# Side-chain substitutions in a minibinder against a helix-turn-helix domain protein

The target is a helix-turn-helix domain protein (modular protein) from Eubacteriales.

Target sequence: MIEKIDFSKIENSHIKPLDFEVIKKAAKGDSESIRLVIDHYNPYLKELATKMLFDEFGQQYRYMDETVRCQLENKLIKSVLKFKIQI

Starting minibinder: DEDELSEEEKELAIELAKEAYEEAKKNGDEEIVVDLSKFPSKKVLAYFIIVTVIIFAVAEENED

Computed backbone of the complex, before any changes:
Amino acid sequence: MIEKIDFSKIENSHIKPLDFEVIKKAAKGDSESIRLVIDHYNPYLKELATKMLFDEFGQQYRYMDETVRCQLENKLIKSVLKFKIQI
Amino acid sequence: DEDELSEEEKELAIELAKEAYEEAKKNGDEEIVVDLSKFPSKKVLAYFIIVTVIIFAVAEENED
């Protein structure tokens, strides 16, 4: 299962870390901080939800499945709330 | 600019995130407790957290 995760997409998207304080607040359930996390990583979520398809002429095109992106967004929120950051 | 993550720091964060996911699934934990001593900087820690979150998000989609 973890082997299906393409970590090259994470590195290729050049996702930079958010400010640690934003992540810390999001993990505590702060809605504004959660929104910042979602917005910051939204391009990566779109990439995960994007399929490369081919038209009848063999030309590839990108199709972004918004339903999948929304599902990933919800799971991202759920997973952030699992973190307990102990300083 | 001086605190950009190196490729080694990114690889460390990814490996720690994989380990955290496997440990959490193995133990059935609802929470992920972060040990700050494992990270050379808070930037690496922040990257680890988001990578771990992404791993969980992708893995939970496959359970549905």

Every structure and binding outcome here is predicted from a modelled interface, and none is measured.

## The binder's first helix

The first trial introduces p.Asp1Asn and p.Lys10Tyr, and predicted affinity for the target is maintained. In the binder's first helix, Tyr10 rests against target Glu11 where lysine has no stable partner, while position 1 stays unengaged. The starting sequence remains the working design, the best so far and the basis for the next trial.

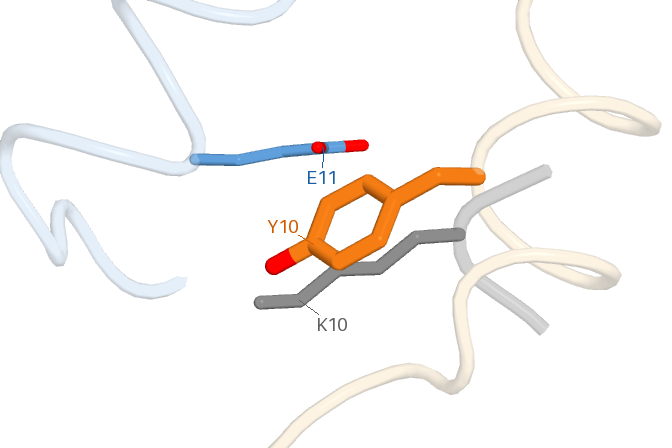
The p.Lys10Tyr substitution beside target Glu11, with the old side chain in gray, the new in orange and the target in blue. Only one of the repeated predictions is pictured each time, with dashes for its possible hydrogen bonds; the discussion ignores those that don't recur across predictions.

After p.Tyr21Phe and p.Asp64Gln, the binder is predicted to hold the target about as tightly as the working design does. Either ring at binder position 21 meets target Ile2, suggesting that the hydroxyl is dispensable, and neither residue at position 64 makes a lasting contact. Neither substitution is kept.

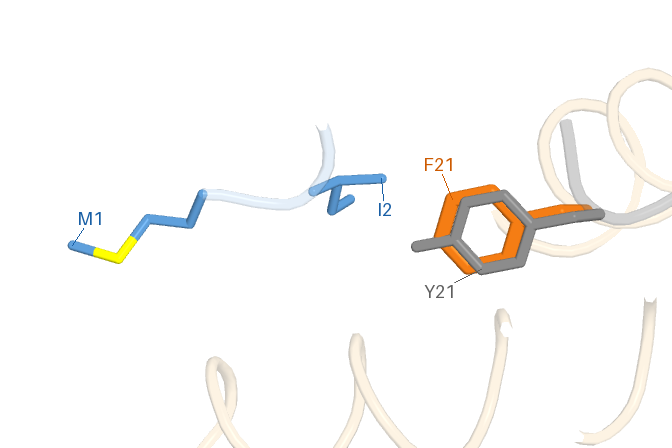
The p.Tyr21Phe substitution with target Met1 and Ile2.

## The second helix and its margins

For the variant with p.Ala46Gly and p.Val51Ala, computed affinity holds steady. Binder Ala51 still reaches target Phe7, and position 46 only grazes the target in either form. Gains and losses of contact elsewhere may cancel, and the working design stands.

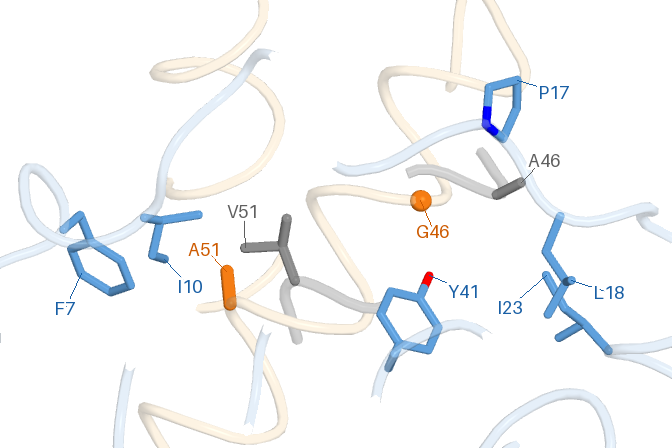
The p.Ala46Gly and p.Val51Ala substitutions with target Phe7, Leu18, Ile23 and Tyr41.

With p.Lys10Tyr, p.Val53Ala and p.Asp64Gln, predicted affinity is greatly improved, and this variant becomes the working design. Binder Val53 lies against target Leu76, Ser79, Val80 and Phe83, whereas alanine retains only Ser79 and Val80. Binder Tyr10 and Gln64 merely brush the target, but binder Leu36 gains a backbone hydrogen bond to target Gln86. A smaller residue at position 53 may let the helix seat more comfortably. The other two substitutions appear in earlier neutral trials, which fits this reading, but no variant isolates the alanine.

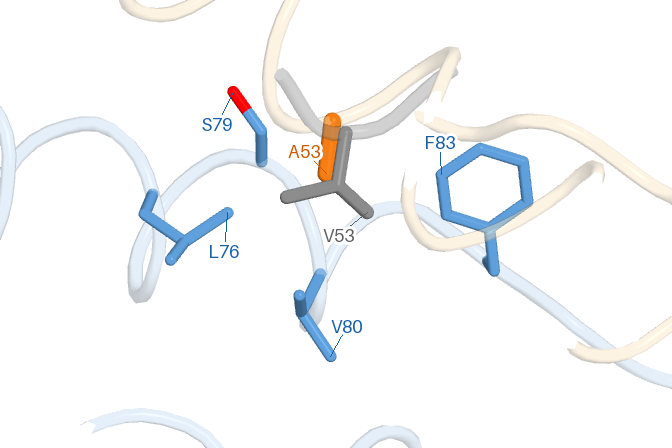
The p.Val53Ala substitution with target Leu76, Ser79, Val80 and Phe83.

After p.Leu36Ala and p.Glu61Ala, the modelled hold on the target is about as tight as the working design's. Binder Ala36 preserves both the backbone bond to target Gln86 and the contact with Ile87. Binder Ala61 gives up a salt bridge to target Lys75 and contacts with Val68, Gln71 and Leu72, perhaps offset by a new bridge from binder Glu60 to target Lys82. The pair is set aside.

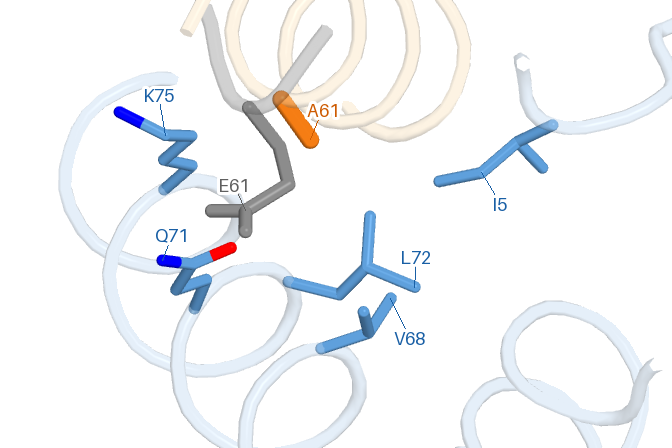
The p.Glu61Ala substitution with target Val68, Gln71, Leu72 and Lys75.

For the variant with p.Asp35Lys and p.Lys42Pro, predicted affinity holds steady. Binder Lys35 engages target Gln86 more fully than aspartate does, and binder Pro42 keeps the contact with target Phe20. Proline is plausibly tolerated because it sits near the start of the helix. Neither is carried forward.

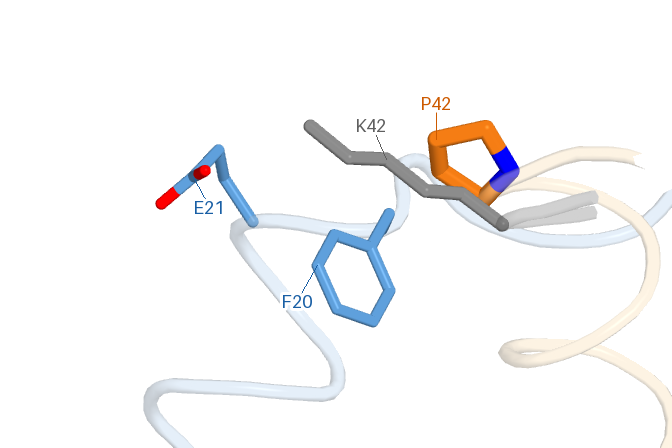
The p.Lys42Pro substitution with target Phe20 and Glu21.

## The paired strand and the end of the second helix

With p.Asp1Tyr, p.Lys18Val and p.Val34Ile, predicted affinity is worsened, and the variant is dropped. Binder position 1 stays free and Val18 still meets target Phe7. In the binder's strand, Ile34 keeps its contacts with target Phe83 and Ile85, but binder positions 34 and 36 both lose their backbone bonds to target Gln86. The extra bulk may pry the paired strands apart, although it is not tested alone.

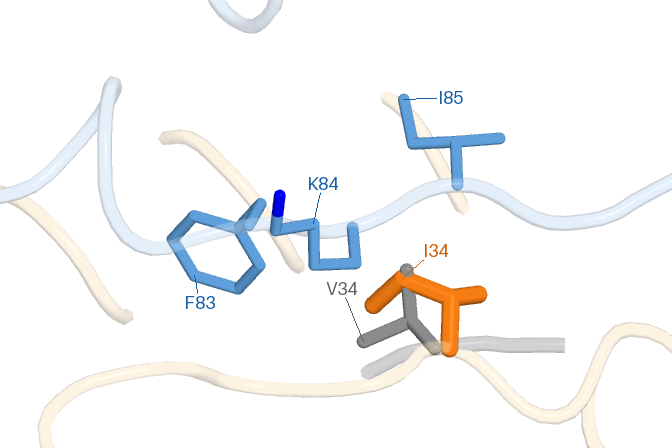
The p.Val34Ile substitution with target Phe83, Lys84 and Ile85.

After p.Val34Tyr and p.Glu61Val, the binder is expected to hold the target more loosely than the working design does. Binder Tyr34 lies along the target strand without valine's backbone bonds to Lys84 and Gln86, again suggesting limited room. Binder Val61 loses the salt bridge to target Lys75, which binder Glu60 takes over. The two effects cannot be separated here, and the variant is discarded.

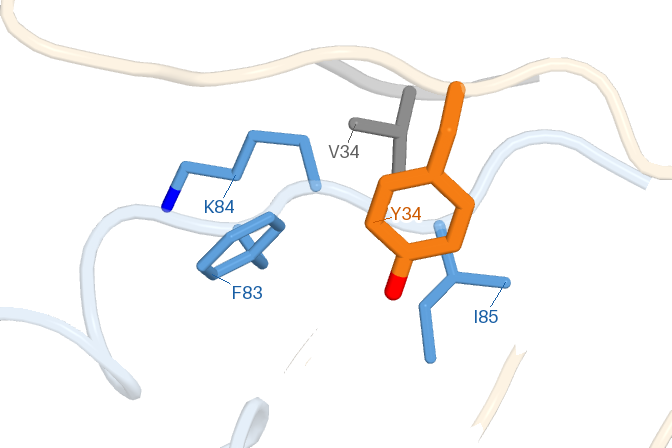
The p.Val34Tyr substitution with target Phe83, Lys84 and Ile85.

For the variant with p.Tyr10Phe, p.Lys42His and p.Glu61Asp, computed affinity declines. Binder Phe10 meets target Glu11, and binder His42 stays on target Phe20. The shorter Asp61 keeps the salt bridge to target Lys75 but no longer reaches target Val68, Gln71 or Leu72. Alanine loses those contacts too in a neutral trial, so they do not by themselves explain the decline. The working design is unchanged.

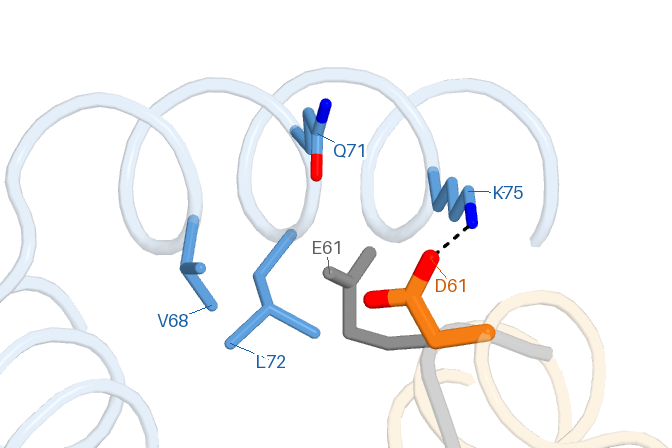
The p.Glu61Asp substitution with target Val68, Gln71, Leu72 and Lys75.

## The amino terminus and the hydrophobic face

With p.Asp1Asn and p.Glu2Ile, predicted affinity is improved, and both enter the working design. Two negative charges leave the binder's amino terminus, but neither position has a stable target contact before or after. Binder Ile54 newly meets target Ile10, yet the contacts offer no direct explanation for the gain.

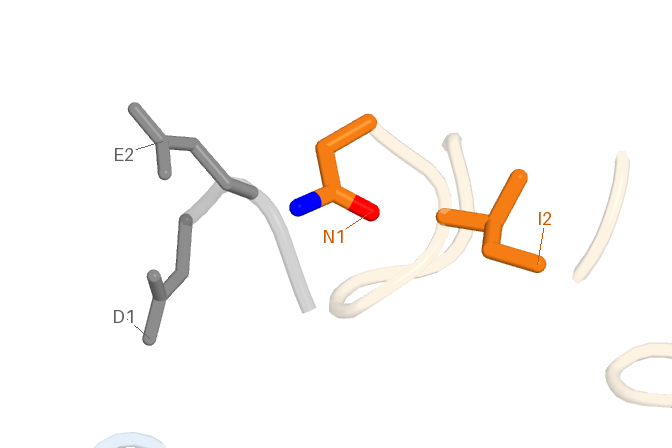
The p.Asp1Asn and p.Glu2Ile substitutions, with the old binder laid onto the new pose and no target residue close enough to draw.

After p.Ile49Met and p.Thr52Phe, the binder is predicted to hold the target far more loosely than the working design does, and both are rejected. Binder Met49 still meets target Ile23, Phe83 and Ile85, and Phe52 still meets target Phe83. However, binder Ala46, Ala53 and Ile54 lose contact with target Ile23, Val80 and Ile10, respectively. The longer and bulkier side chains may prop the helix away from the surface.

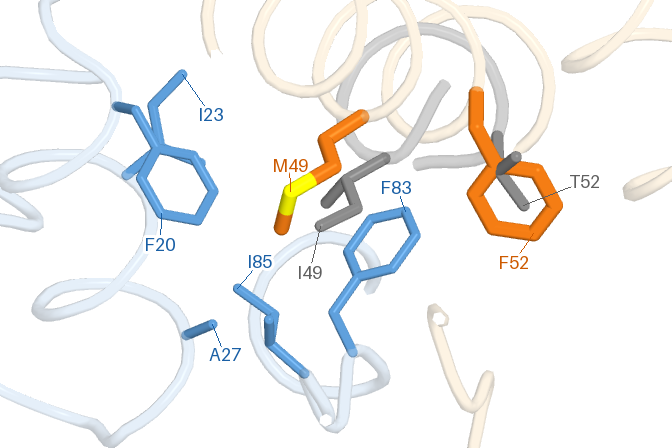
The p.Ile49Met and p.Thr52Phe substitutions with target Ile23, Phe83 and Ile85.

For the variant with p.Tyr10Ala and p.Ala46Leu, predicted affinity declines sharply, and no reliable bound structure emerges. In the working design, which is retained, Tyr10 touches target Glu11 and Ala46 fits against target Phe20 and Ile23. Leucine may overfill that space, although the loss of the tyrosine ring could also contribute.

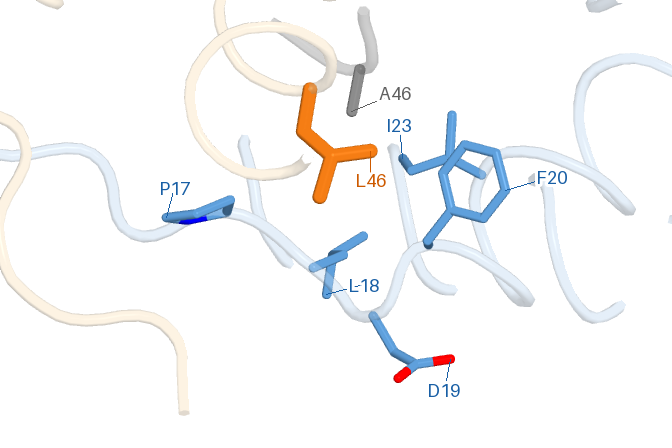
The p.Ala46Leu substitution with target Pro17, Leu18, Phe20 and Ile23.

With p.Val34Asp and p.Leu36Glu, predicted affinity is greatly worsened, and the binder cannot be placed with confidence. The original residues, which are kept, lie against target Phe83, Ile85 and Ile87. Burying carboxylates on this nonpolar surface is probably costly, and aspartate is also a poor strand former.

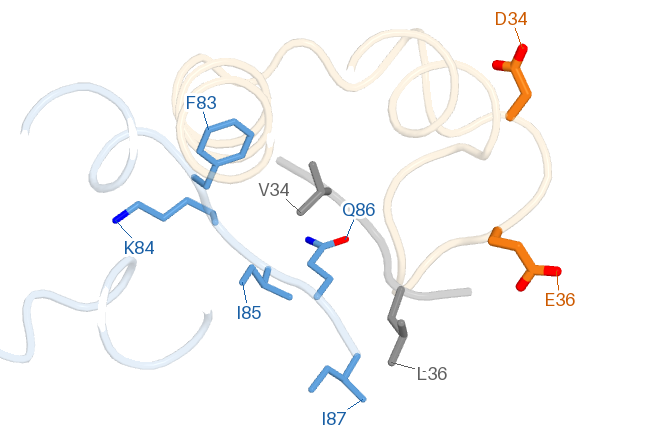
The p.Val34Asp and p.Leu36Glu variant laid onto the earlier design's pose, with target Phe83 through Ile87.

## The surface around target Tyr41

After p.Lys18Arg, p.Ile50Gln and p.Ile55Phe, the modelled hold is about as tight as the working design's. Binder Gln50 keeps isoleucine's contacts with target Ile23 and Tyr41, adds Pro17 and Leu18, and hydrogen bonds to Tyr41 and the Leu18 backbone. Binder positions 18 and 55, however, both let go of target Ile2 and Phe7. These changes may offset one another, and the variant is not adopted.

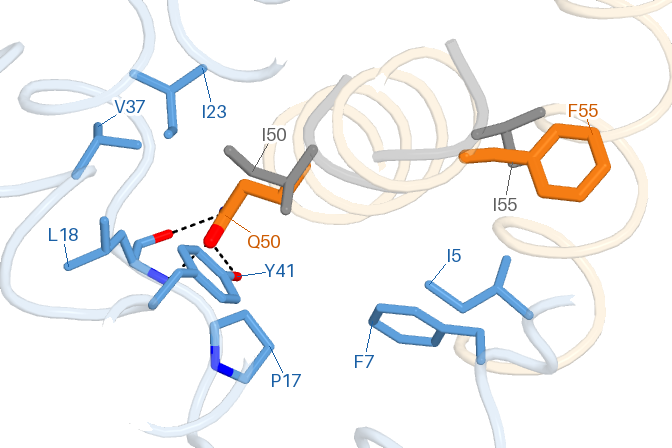
The p.Ile50Gln and p.Ile55Phe substitutions with target Ile5, Phe7, Leu18 and Tyr41.

For the variant with p.Ile50Gln and p.Glu61Val, predicted affinity improves, and it becomes the working design. Binder Gln50 again bonds to target Leu18 and Tyr41, its amide satisfying polar groups that isoleucine cannot. Binder Val61 rests on target Gln71 and Leu72, while binder Glu60 takes over the salt bridge to target Lys75 and binder Gln64 bonds to target Gln71. Each substitution appears earlier in a variant that brings no gain, so the benefit seems to depend on context and cannot be assigned to either alone.

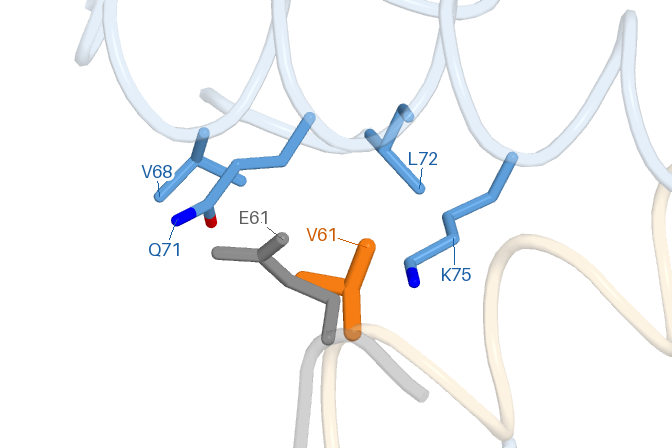
The p.Glu61Val substitution with target Val68, Gln71, Leu72 and Lys75.

With p.Asp35Lys, p.Ile54Leu and p.Ile55Phe, predicted affinity is maintained. Binder Leu54 adds target Ile10 and Leu76 to the existing contacts with Tyr41 and Tyr44. Binder Phe55 extends from target Phe7 to Ile10 and Glu11, and binder Lys35 leans on target Gln86. The broader contact brings no evident advantage, and none of the three is kept.

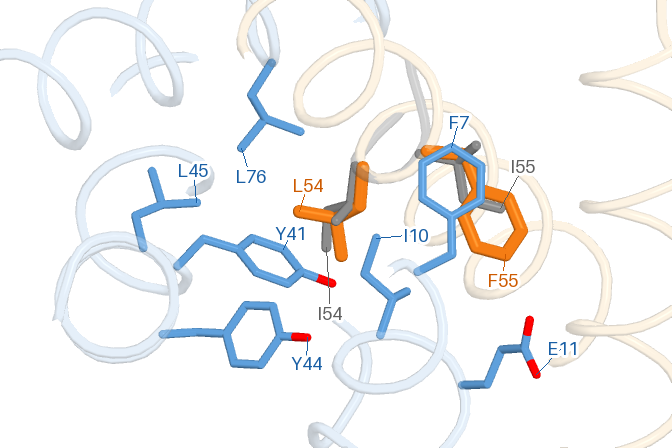
The p.Ile54Leu and p.Ile55Phe substitutions with target Phe7, Ile10, Tyr41, Tyr44 and Leu76.

## The periphery and the surface near target Leu76

After p.Tyr21Phe and p.Glu63Asp, the binder is expected to hold the target about as tightly as the working design does. Both are conservative changes at binder positions that have no persistent target contact in either form, and the working design stands.

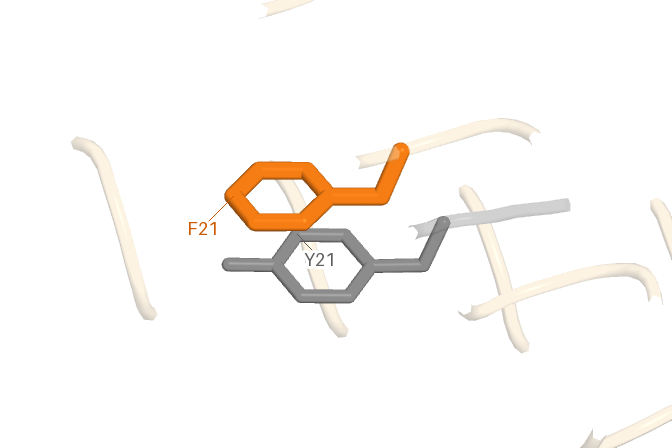
The p.Tyr21Phe substitution, with no target residue near enough to draw.

For the variant with p.Asp35Lys, p.Ile54Leu and p.Ala59Gly, computed affinity holds steady. Binder Lys35 and Leu54 repeat their earlier contacts, and Gly59 only skims target Phe7, where alanine has no stable partner. Leucine and isoleucine thus appear interchangeable at position 54. The variant is set aside.

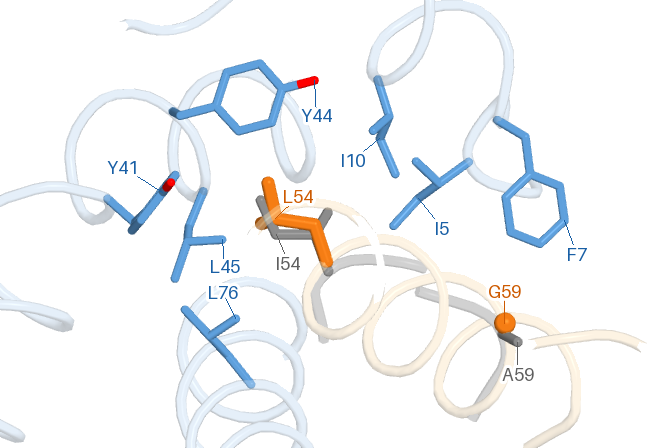
The p.Ile54Leu and p.Ala59Gly substitutions with target Phe7, Ile10, Tyr41, Tyr44 and Leu76.

With p.Glu30Gly, p.Phe48Arg and p.Ala57Lys, predicted affinity is greatly worsened, no dependable complex is obtained, and the variant is rejected. In the working design, Glu30 and Phe48 lightly touch target Lys82 and Phe83, while Ala57 sits against target Lys75 and Leu76. Lysine there may bring crowding and charge repulsion, although replacing the binder's Phe48 with arginine could also disturb its fold.

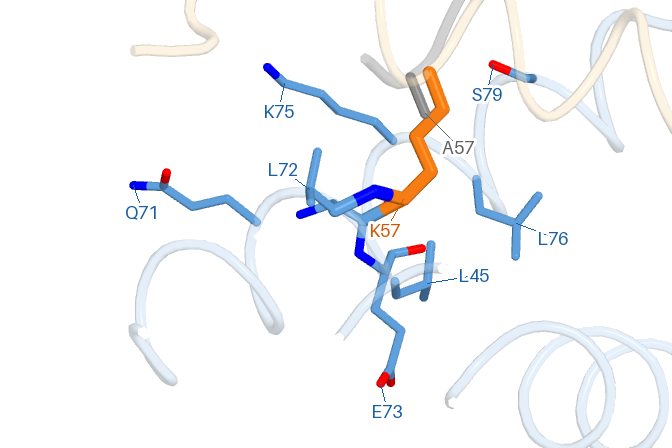
The p.Ala57Lys substitution with target Leu72, Lys75, Leu76 and Ser79.

## The interface as a whole

The best design carries p.Asp1Asn, p.Glu2Ile, p.Lys10Tyr, p.Ile50Gln, p.Val53Ala, p.Glu61Val and p.Asp64Gln. It is predicted to bind far better than the starting design, through a confidently modelled interface.

Final sequence: NIDELSEEEYELAIELAKEAYEEAKKNGDEEIVVDLSKFPSKKVLAYFIQVTAIIFAVAEVNEQ

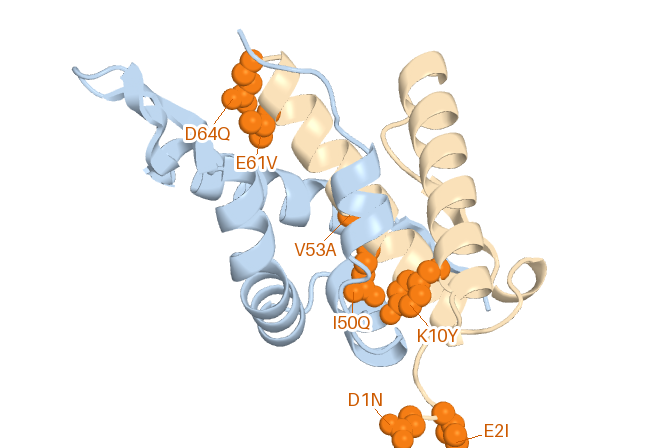
The final complex, with the target in pale blue, the binder in pale orange and the side chains that differ from the start as orange spheres.

The predictions favor a binder that pairs its backbone at positions 32, 34 and 36 with target Lys82, Lys84 and Gln86. A compact valine suits position 34, and either leucine or alanine serves at 36. Along the second helix, they favor Ile49 and Thr52 against target Phe83, small residues at binder positions 46, 53 and 57, and a branched hydrophobic residue at 54 against target Tyr41 and Tyr44.

The favored polar contacts come from binder Gln50, bonded to target Leu18 and Tyr41, and binder Glu60, paired with target Lys75 and Lys78, with valine accommodated next to it at position 61. Although the evidence comes from combined substitutions, the predictions argue against added bulk at binder positions 34, 46, 52 and 57, acidic residues facing the target's hydrophobic carboxy-terminal segment, and positive charge beside target Lys75.